# Designing a minibinder against a cyanobacterial nucleotidyl transferase domain protein

A helix-borne leucine, flanked by an arginine and a glutamate, marked the site studied on this polymerase nucleotidyl transferase domain-containing protein from Cyanobacteriota. All structures and outcomes described here were computed, and none was measured in the laboratory.

Target sequence: MSASARPSSYHYVVDEPLLRTITAEIQAAIPGAEVRLFGSRARGTARPDSDLDLLVTVPDAWLASHSRLEETDALGWKLAHHRLPIELLLYSASEVEHRRRGGINVIAEAFRYGRRLDPAEPLHGPG

Starting 64-residue minibinder: MSIKIIQRLAAFVYGYSPSKEAKDLYERMSEVAREHGYEPSKDYENYEPSDYDDALRIVKRYLQ

Structure prediction before any mutation:
Amino acid sequence: MSASARPSSYHYVVDEPLLRTITAEIQAAIPGAEVRLFGSRARGTARPDSDLDLLVTVPDAWLASHSRLEETDALGWKLAHHRLPIELLLYSASEVEHRRRGGINVIAEAFRYGRRLDPAEPLHGPG
Amino acid sequence: MSIKIIQRLAAFVYGYSPSKEAKDLYERMSEVAREHGYEPSKDYENYEPSDYDDALRIVKRYLQ
């Protein structure tokens, strides 16, 4: 099959319930985190096999006592059960504010074309 | 942590604070990346200066 070697393996259904679930999982792991969708899925140009690109903004105090690099890797492991390619960027609120003003960069793009995600409601079982 | 990510950390360490040690780590991680089918990259613009010590520790831990 010349156009696709693994068509069913590369079709990721990323709908609003999944985004809310992932957001809730991230916020459970990092209290106070804000999750923002960016990249092709936020721009409406995603293919079925596109990454899910997420900017995780954490409180400044949290990043002062945690390794960004190790915690980003750990979060990736916690989300691996979804079996889709997730790209995680993890920055503090102060770092995000600084880079938002920096013109052409991935964080500025995330605020221009992306959107904040909300978690699933705690007492509601959307099923 | 993936080999692709660790190689980018080695690129960050070398680019942010060049030294003989950093160059050696970068070259060794580049060889590891190629052996695993990843083209080494010098791109590290998504890392902050405050990540340097952690990045160095992670790369050194991987390479022993």

That leucine, target L69, initially touched binder residues L9, Y47, D51 and I58. Beside it, target R68 paired with binder D51, and target E70 with binder R57 and R61. Each variant was compared with its parent, the best design up to that point.

## Variant 1: S2→P + D51→E

Together these changes improved predicted binding. In the binder's opening loop, S2 had lacked a steady contact, whereas proline rested against target G76 and W77. In helix 3, the longer E51 kept the aspartate's salt bridge to target R68 and its contact with L69.

The binder also shifted: its M1 moved from target D73 to W77, its K4 gained a salt bridge to the target's D51, and its E48 left target R68 and Y91. A proline ring plausibly suited the flat tryptophan, but neither change was isolated here. Both were carried forward.

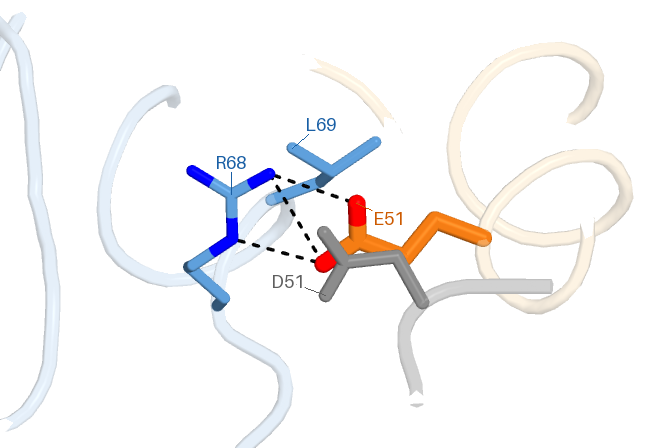
Binder D51→E beside target R68 and L69, with the old side chain gray, the new one orange and target residues blue. Dashes in these pictures mark polar contacts in a single prediction; the text goes by what most predictions agree on, which may be fewer bonds.

## Variant 2: P2→R + R8→K

This variant was a poorer predicted binder than the parent. R2 stayed against target G76 and W77 and added a salt bridge to D73, while K8 in helix 1 preserved the bridge to target E87. However, binder M1 and Y62 lost target W77, and binder I58 lost D73. The new charge pair may not have repaid that lost packing.

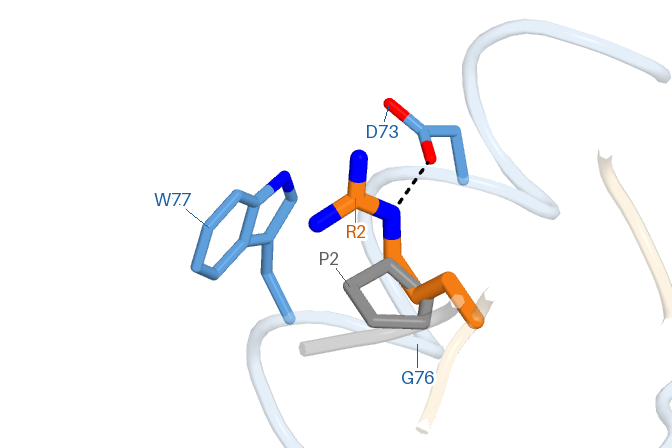
Binder P2→R with target D73, G76 and W77.

## Variant 3: A55→M + R57→H

Predicted binding was greatly reduced, and the binder could not be placed reliably. In the parent's helix 3, A55 had only grazed target L69, and R57 had formed a salt bridge with target E70. Methionine may have crowded the leucine, while the shorter, mostly neutral histidine would replace that bridge poorly.

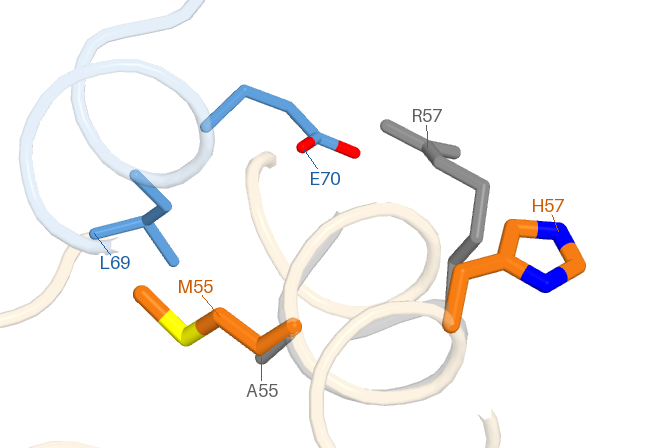
Binder A55→M + R57→H overlaid on the parent's pose, near target L69 and E70.

## Variant 4: R8→H + E51→W

The result was expected to be a much weaker binder. H8 touched and hydrogen-bonded to target E87, and W51 lay against target R68 and L69, but both positions had lost their salt bridges. Binder Y47 also left L69, and binder N46 exchanged a backbone hydrogen bond to R68 for contact with target V106. Aromatic packing apparently could not stand in for the charge pairs.

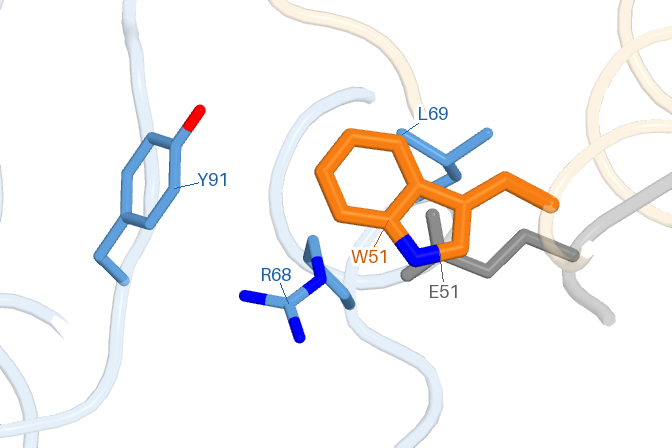
Binder E51→W with target R68, L69 and Y91.

## Variant 5: R57→G + I58→M

These helix 3 changes gave a far poorer predicted binder, with no dependable pose. R57 had paired with target E70, and I58 had nestled against target L69, E70 and D73. Glycine removed the charge and may have loosened the helix, while flexible methionine may have fitted less snugly than branched isoleucine.

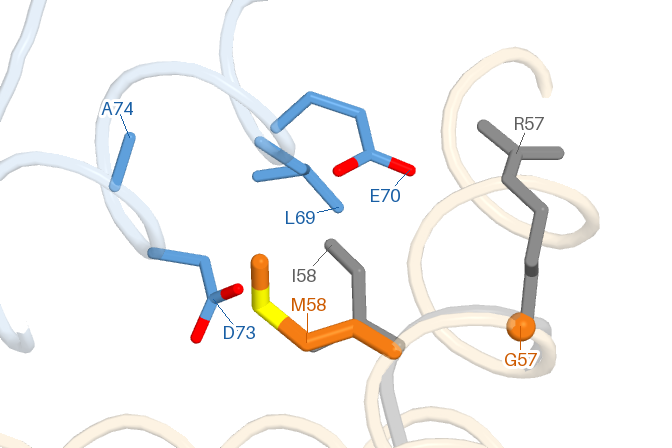
Binder R57→G + I58→M laid onto the parent's pose, with target L69, E70, D73 and A74.

## Variant 6: E51→L + R61→A

Predicted binding fell sharply, leaving the binder's position uncertain. The parent's E51 had bridged to target R68, and its R61, farther along helix 3, to target E70 and D73. Nonpolar replacements could make none of these pairs, which probably removed anchors on both sides of target L69.

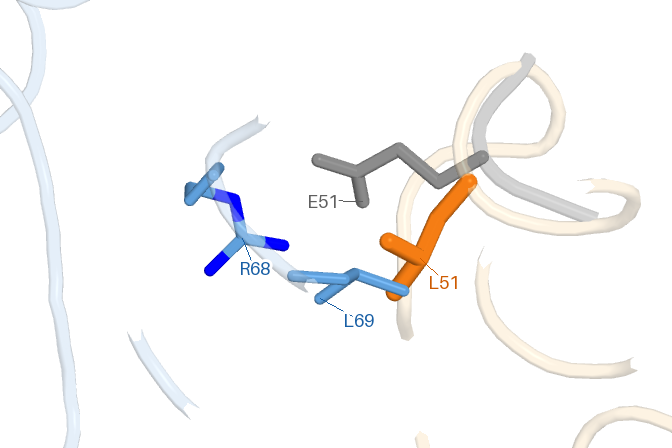
Binder E51→L superimposed on the parent's pose, beside target R68 and L69.

## Variant 7: E51→D + R61→F

This pair made a much poorer predicted binder. Aspartate still reached target R68 and L69, but F61 found no steady partner in place of the arginine's salt bridges. The pose shifted, taking binder P2 off target G76 and W77, returning M1 from W77 to D73, and bringing binder E48 near the like-charged target E95. Either change could have contributed.

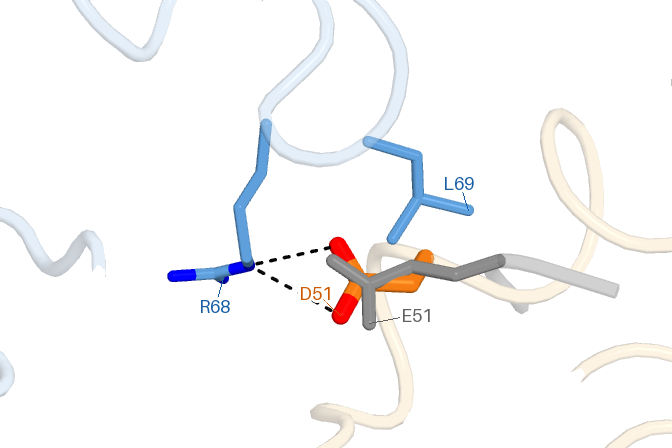
Binder E51→D with target R68 and L69.

## Variant 8: R61→Y

On its own, this change greatly reduced predicted binding. Tyrosine made no lasting contact where arginine had bridged target E70 and D73, and binder D54 now lay close to the similarly negative E70. This isolated the value of R61, most likely as a long, positive side chain spanning two acids.

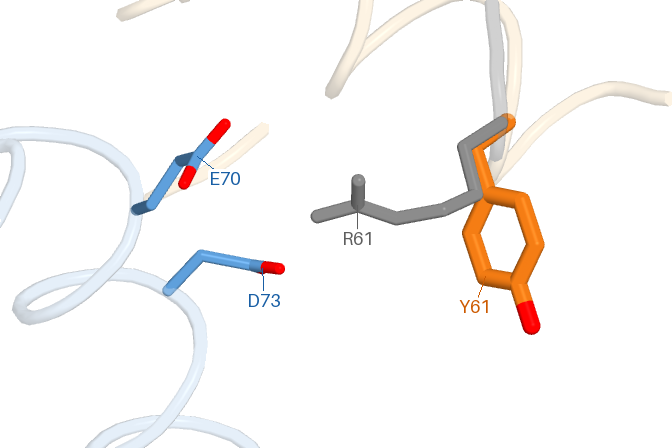
Binder R61→Y with target E70 and D73.

## Variant 9: P2→Y

The tyrosine variant was expected to be a weaker binder. It retained proline's contacts with target G76 and W77 and added packing and a hydrogen bond to D73, but the pose moved and binder M1 lost W77. As with arginine here, a larger side chain reached D73 without benefit, perhaps because compact, rigid proline seated the loop better.

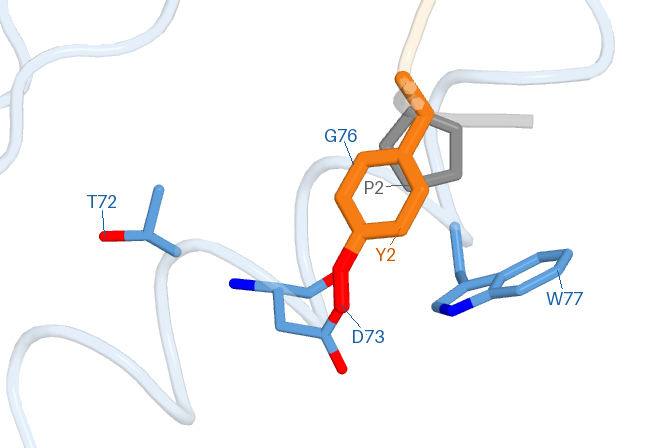
Binder P2→Y with target T72, D73, G76 and W77.

## Variant 10: H36→Y + D54→S

Predicted binding was much reduced. H36 in helix 2 had only brushed target P7, and tyrosine held no steady contact. In helix 3, S54 still touched target L69 but lacked the aspartate's hydrogen bond to target S67. That loss seemed the likelier cause, although the changes were not separated.

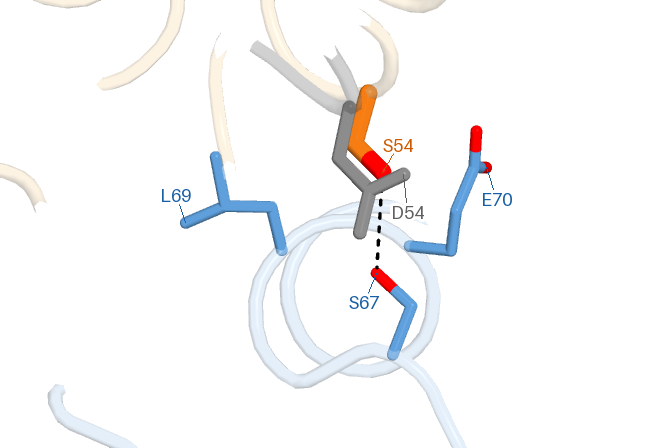
Binder D54→S with target S67, L69 and E70.

## Variant 11: R57→L

Leucine here produced a poorer predicted binder. It scarcely reached target E70, with which arginine had formed a salt bridge. The penalty was milder than for R61→Y, suggesting that R57 was the less critical of the two arginines facing this acid.

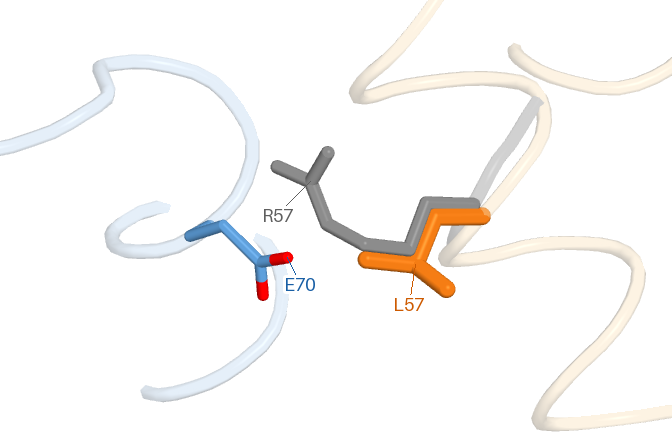
Binder R57→L beside target E70.

## Variant 12: K4→H

This helix 1 variant was expected to be a far weaker binder, and no reliable pose emerged. K4 had formed salt bridges with the target's D51 and E87. Histidine probably lacked both the reach and the sustained charge to serve this second acidic patch.

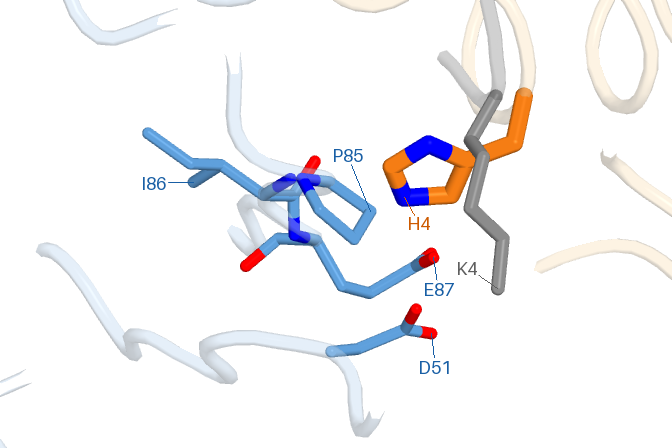
Binder K4→H overlaid on the parent's pose, with target D51, P85, I86 and E87.

## Variant 13: I5→R

Arginine at this helix 1 position gave a better predicted binder. Isoleucine had touched target T72 and L88, while arginine kept only T72. Packing was also lost between binder M1 and target W77, P2 and G76, and K4 and the target's D51, and binder D54 came close to target E70.

These contacts did not explain the gain. Extra positive charge may have suited the acidic surroundings, though no new salt bridge appeared. The variant became the parent.

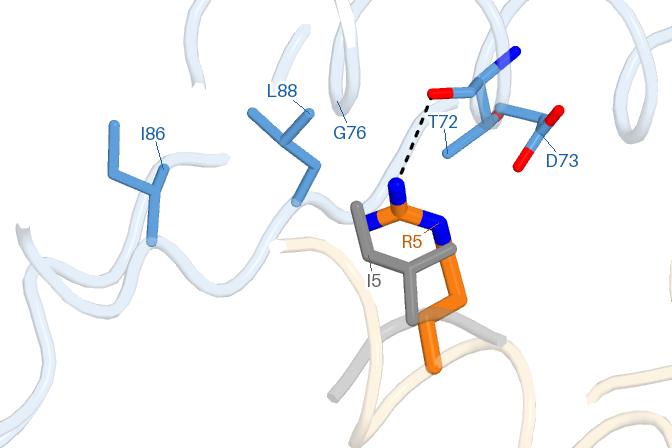
Binder I5→R with target T72, D73, G76, I86 and L88.

## Variant 14: L9→Y

Predicted binding was essentially unchanged. Leucine and tyrosine both reached from helix 1 to target L69, suggesting that an aliphatic or an aromatic surface could serve. The parent kept L9.

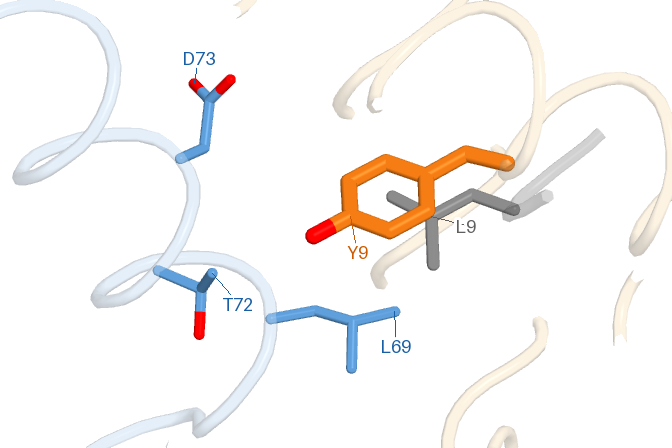
Binder L9→Y with target L69, T72 and D73.

## Variant 15: I58→R

This change strongly reduced predicted binding and left the complex poorly defined. I58 had fitted against target L69, E70 and D73. Despite the two acids, the position seemed to need compact nonpolar packing, which a long, charged arginine would disturb.

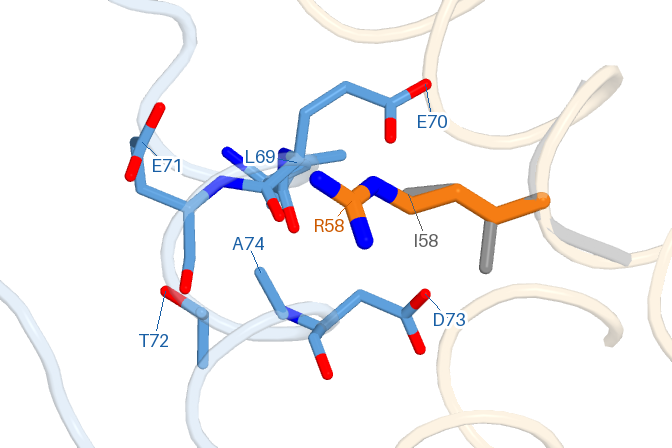
Binder I58→R laid onto the parent's pose, with target residues L69 through A74.

## Variant 16: D54→Y

A much poorer predicted binder resulted, without a trustworthy pose. D54 had hydrogen-bonded to target S67 and touched L69, although it sat near the negative E70. Tyrosine removed that like charge but was probably too bulky to preserve the hydrogen bond, which serine had also failed to make.

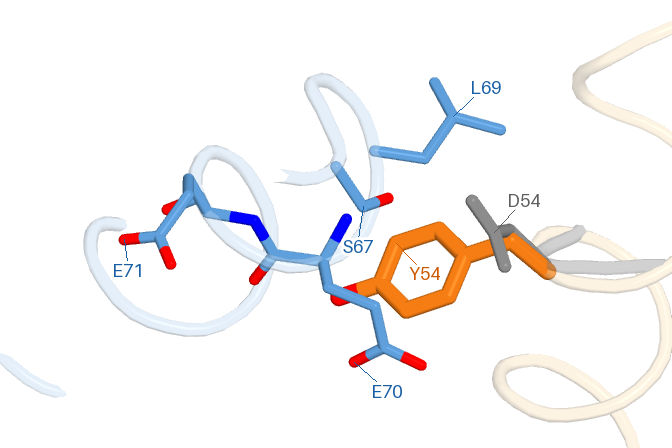
Binder D54→Y superimposed on the parent's pose, with target S67, L69, E70 and E71.

## Variant 17: Y47→F

Removing this hydroxyl left predicted binding about the same. Either ring lay against target L69 from the loop before helix 3, so the hydroxyl appeared dispensable. Y47 was retained.

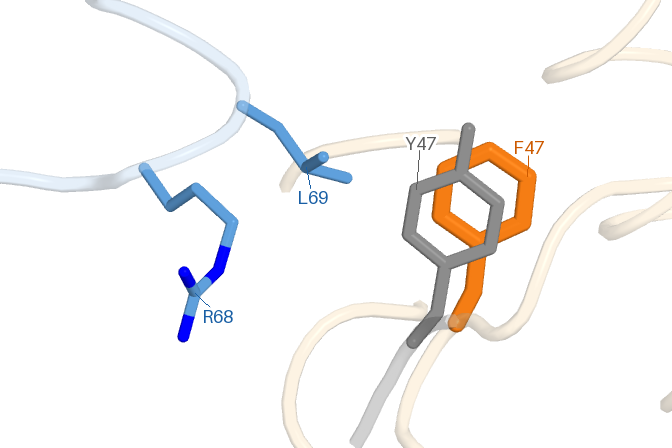
Binder Y47→F with target R68 and L69.

## Variant 18: Y16→I + P18→G

This variant was expected to be a much weaker binder and could not be positioned with confidence. Neither Y16 in helix 1 nor P18 in the following loop had steadily touched the target, so contacts offered no explanation. The binder's own fold may have been disturbed.

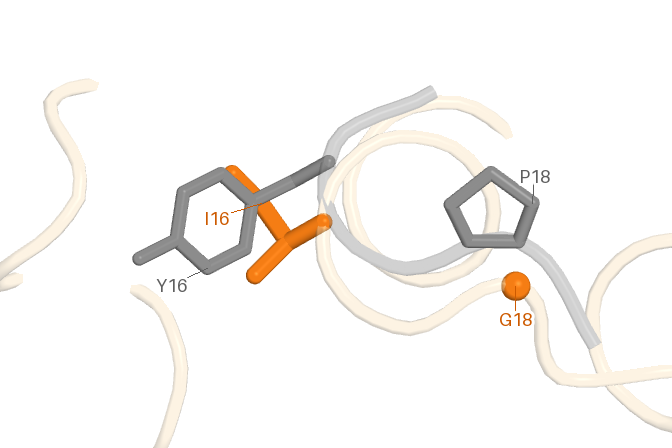
Binder Y16→I + P18→G overlaid on the parent's pose, with no target residue near enough to draw.

## Variant 19: P18→G + K42→E

With these loop changes, predicted binding was roughly unchanged, and neither was adopted. Both positions lacked steady target contacts before and after. Tolerance of glycine here pointed to Y16→I, alone or in combination, as the likely problem in the previous variant.

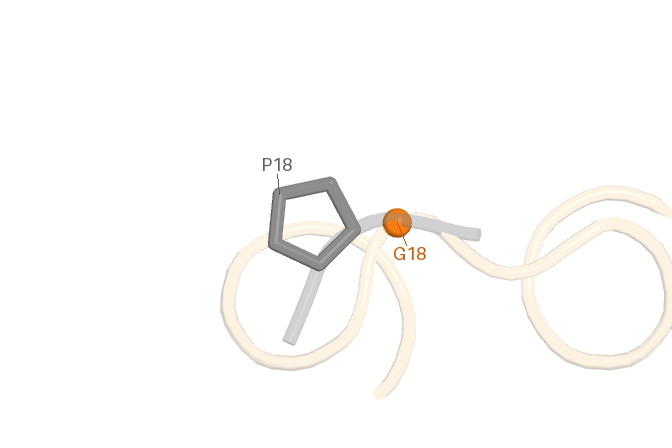
Binder P18→G, with no target residue close enough to show.

## The final design

Variant 13 was the best overall. Carrying S2→P + I5→R + D51→E, it was a far better predicted binder than the starting design, with a confidently modelled interface.

Final sequence: MPIKRIQRLAAFVYGYSPSKEAKDLYERMSEVAREHGYEPSKDYENYEPSEYDDALRIVKRYLQ

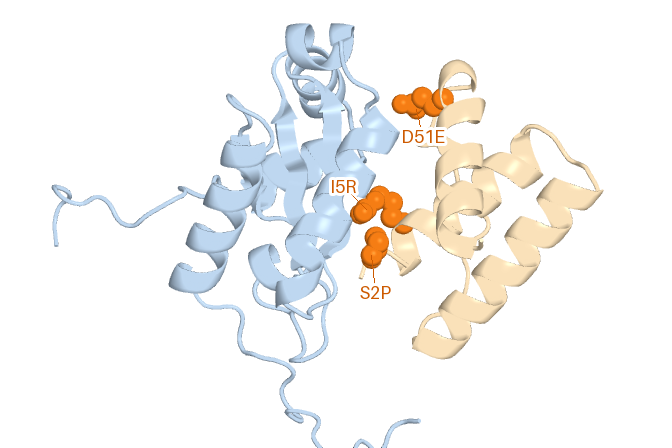
The final complex, with the target pale blue, the binder pale orange and side chains that differ from the start as orange spheres.

## What the target wants from a binder

The predictions favored nonpolar packing around target L69, ringed by matched charges. Binder I58 did best as isoleucine, while position 9 accepted leucine or tyrosine and position 47 tyrosine or phenylalanine. Around them, the preferred binder had an acid at 51 for target R68, aspartate at 54 for target S67, and arginines at 57 and especially 61 for the target's E70 and D73 patch.

Helix 1 was favored with long, positive side chains: K4 facing the target's D51, R8 facing E87, and R5 beside T72. Binder P2, I6 and Y62 covered target W77, though the last two were never varied.

The predictions argued against trading salt bridges for neutral or aromatic side chains, enlarging positions 2, 54 or 58, and probably disturbing Y16, even though it lay outside the interface.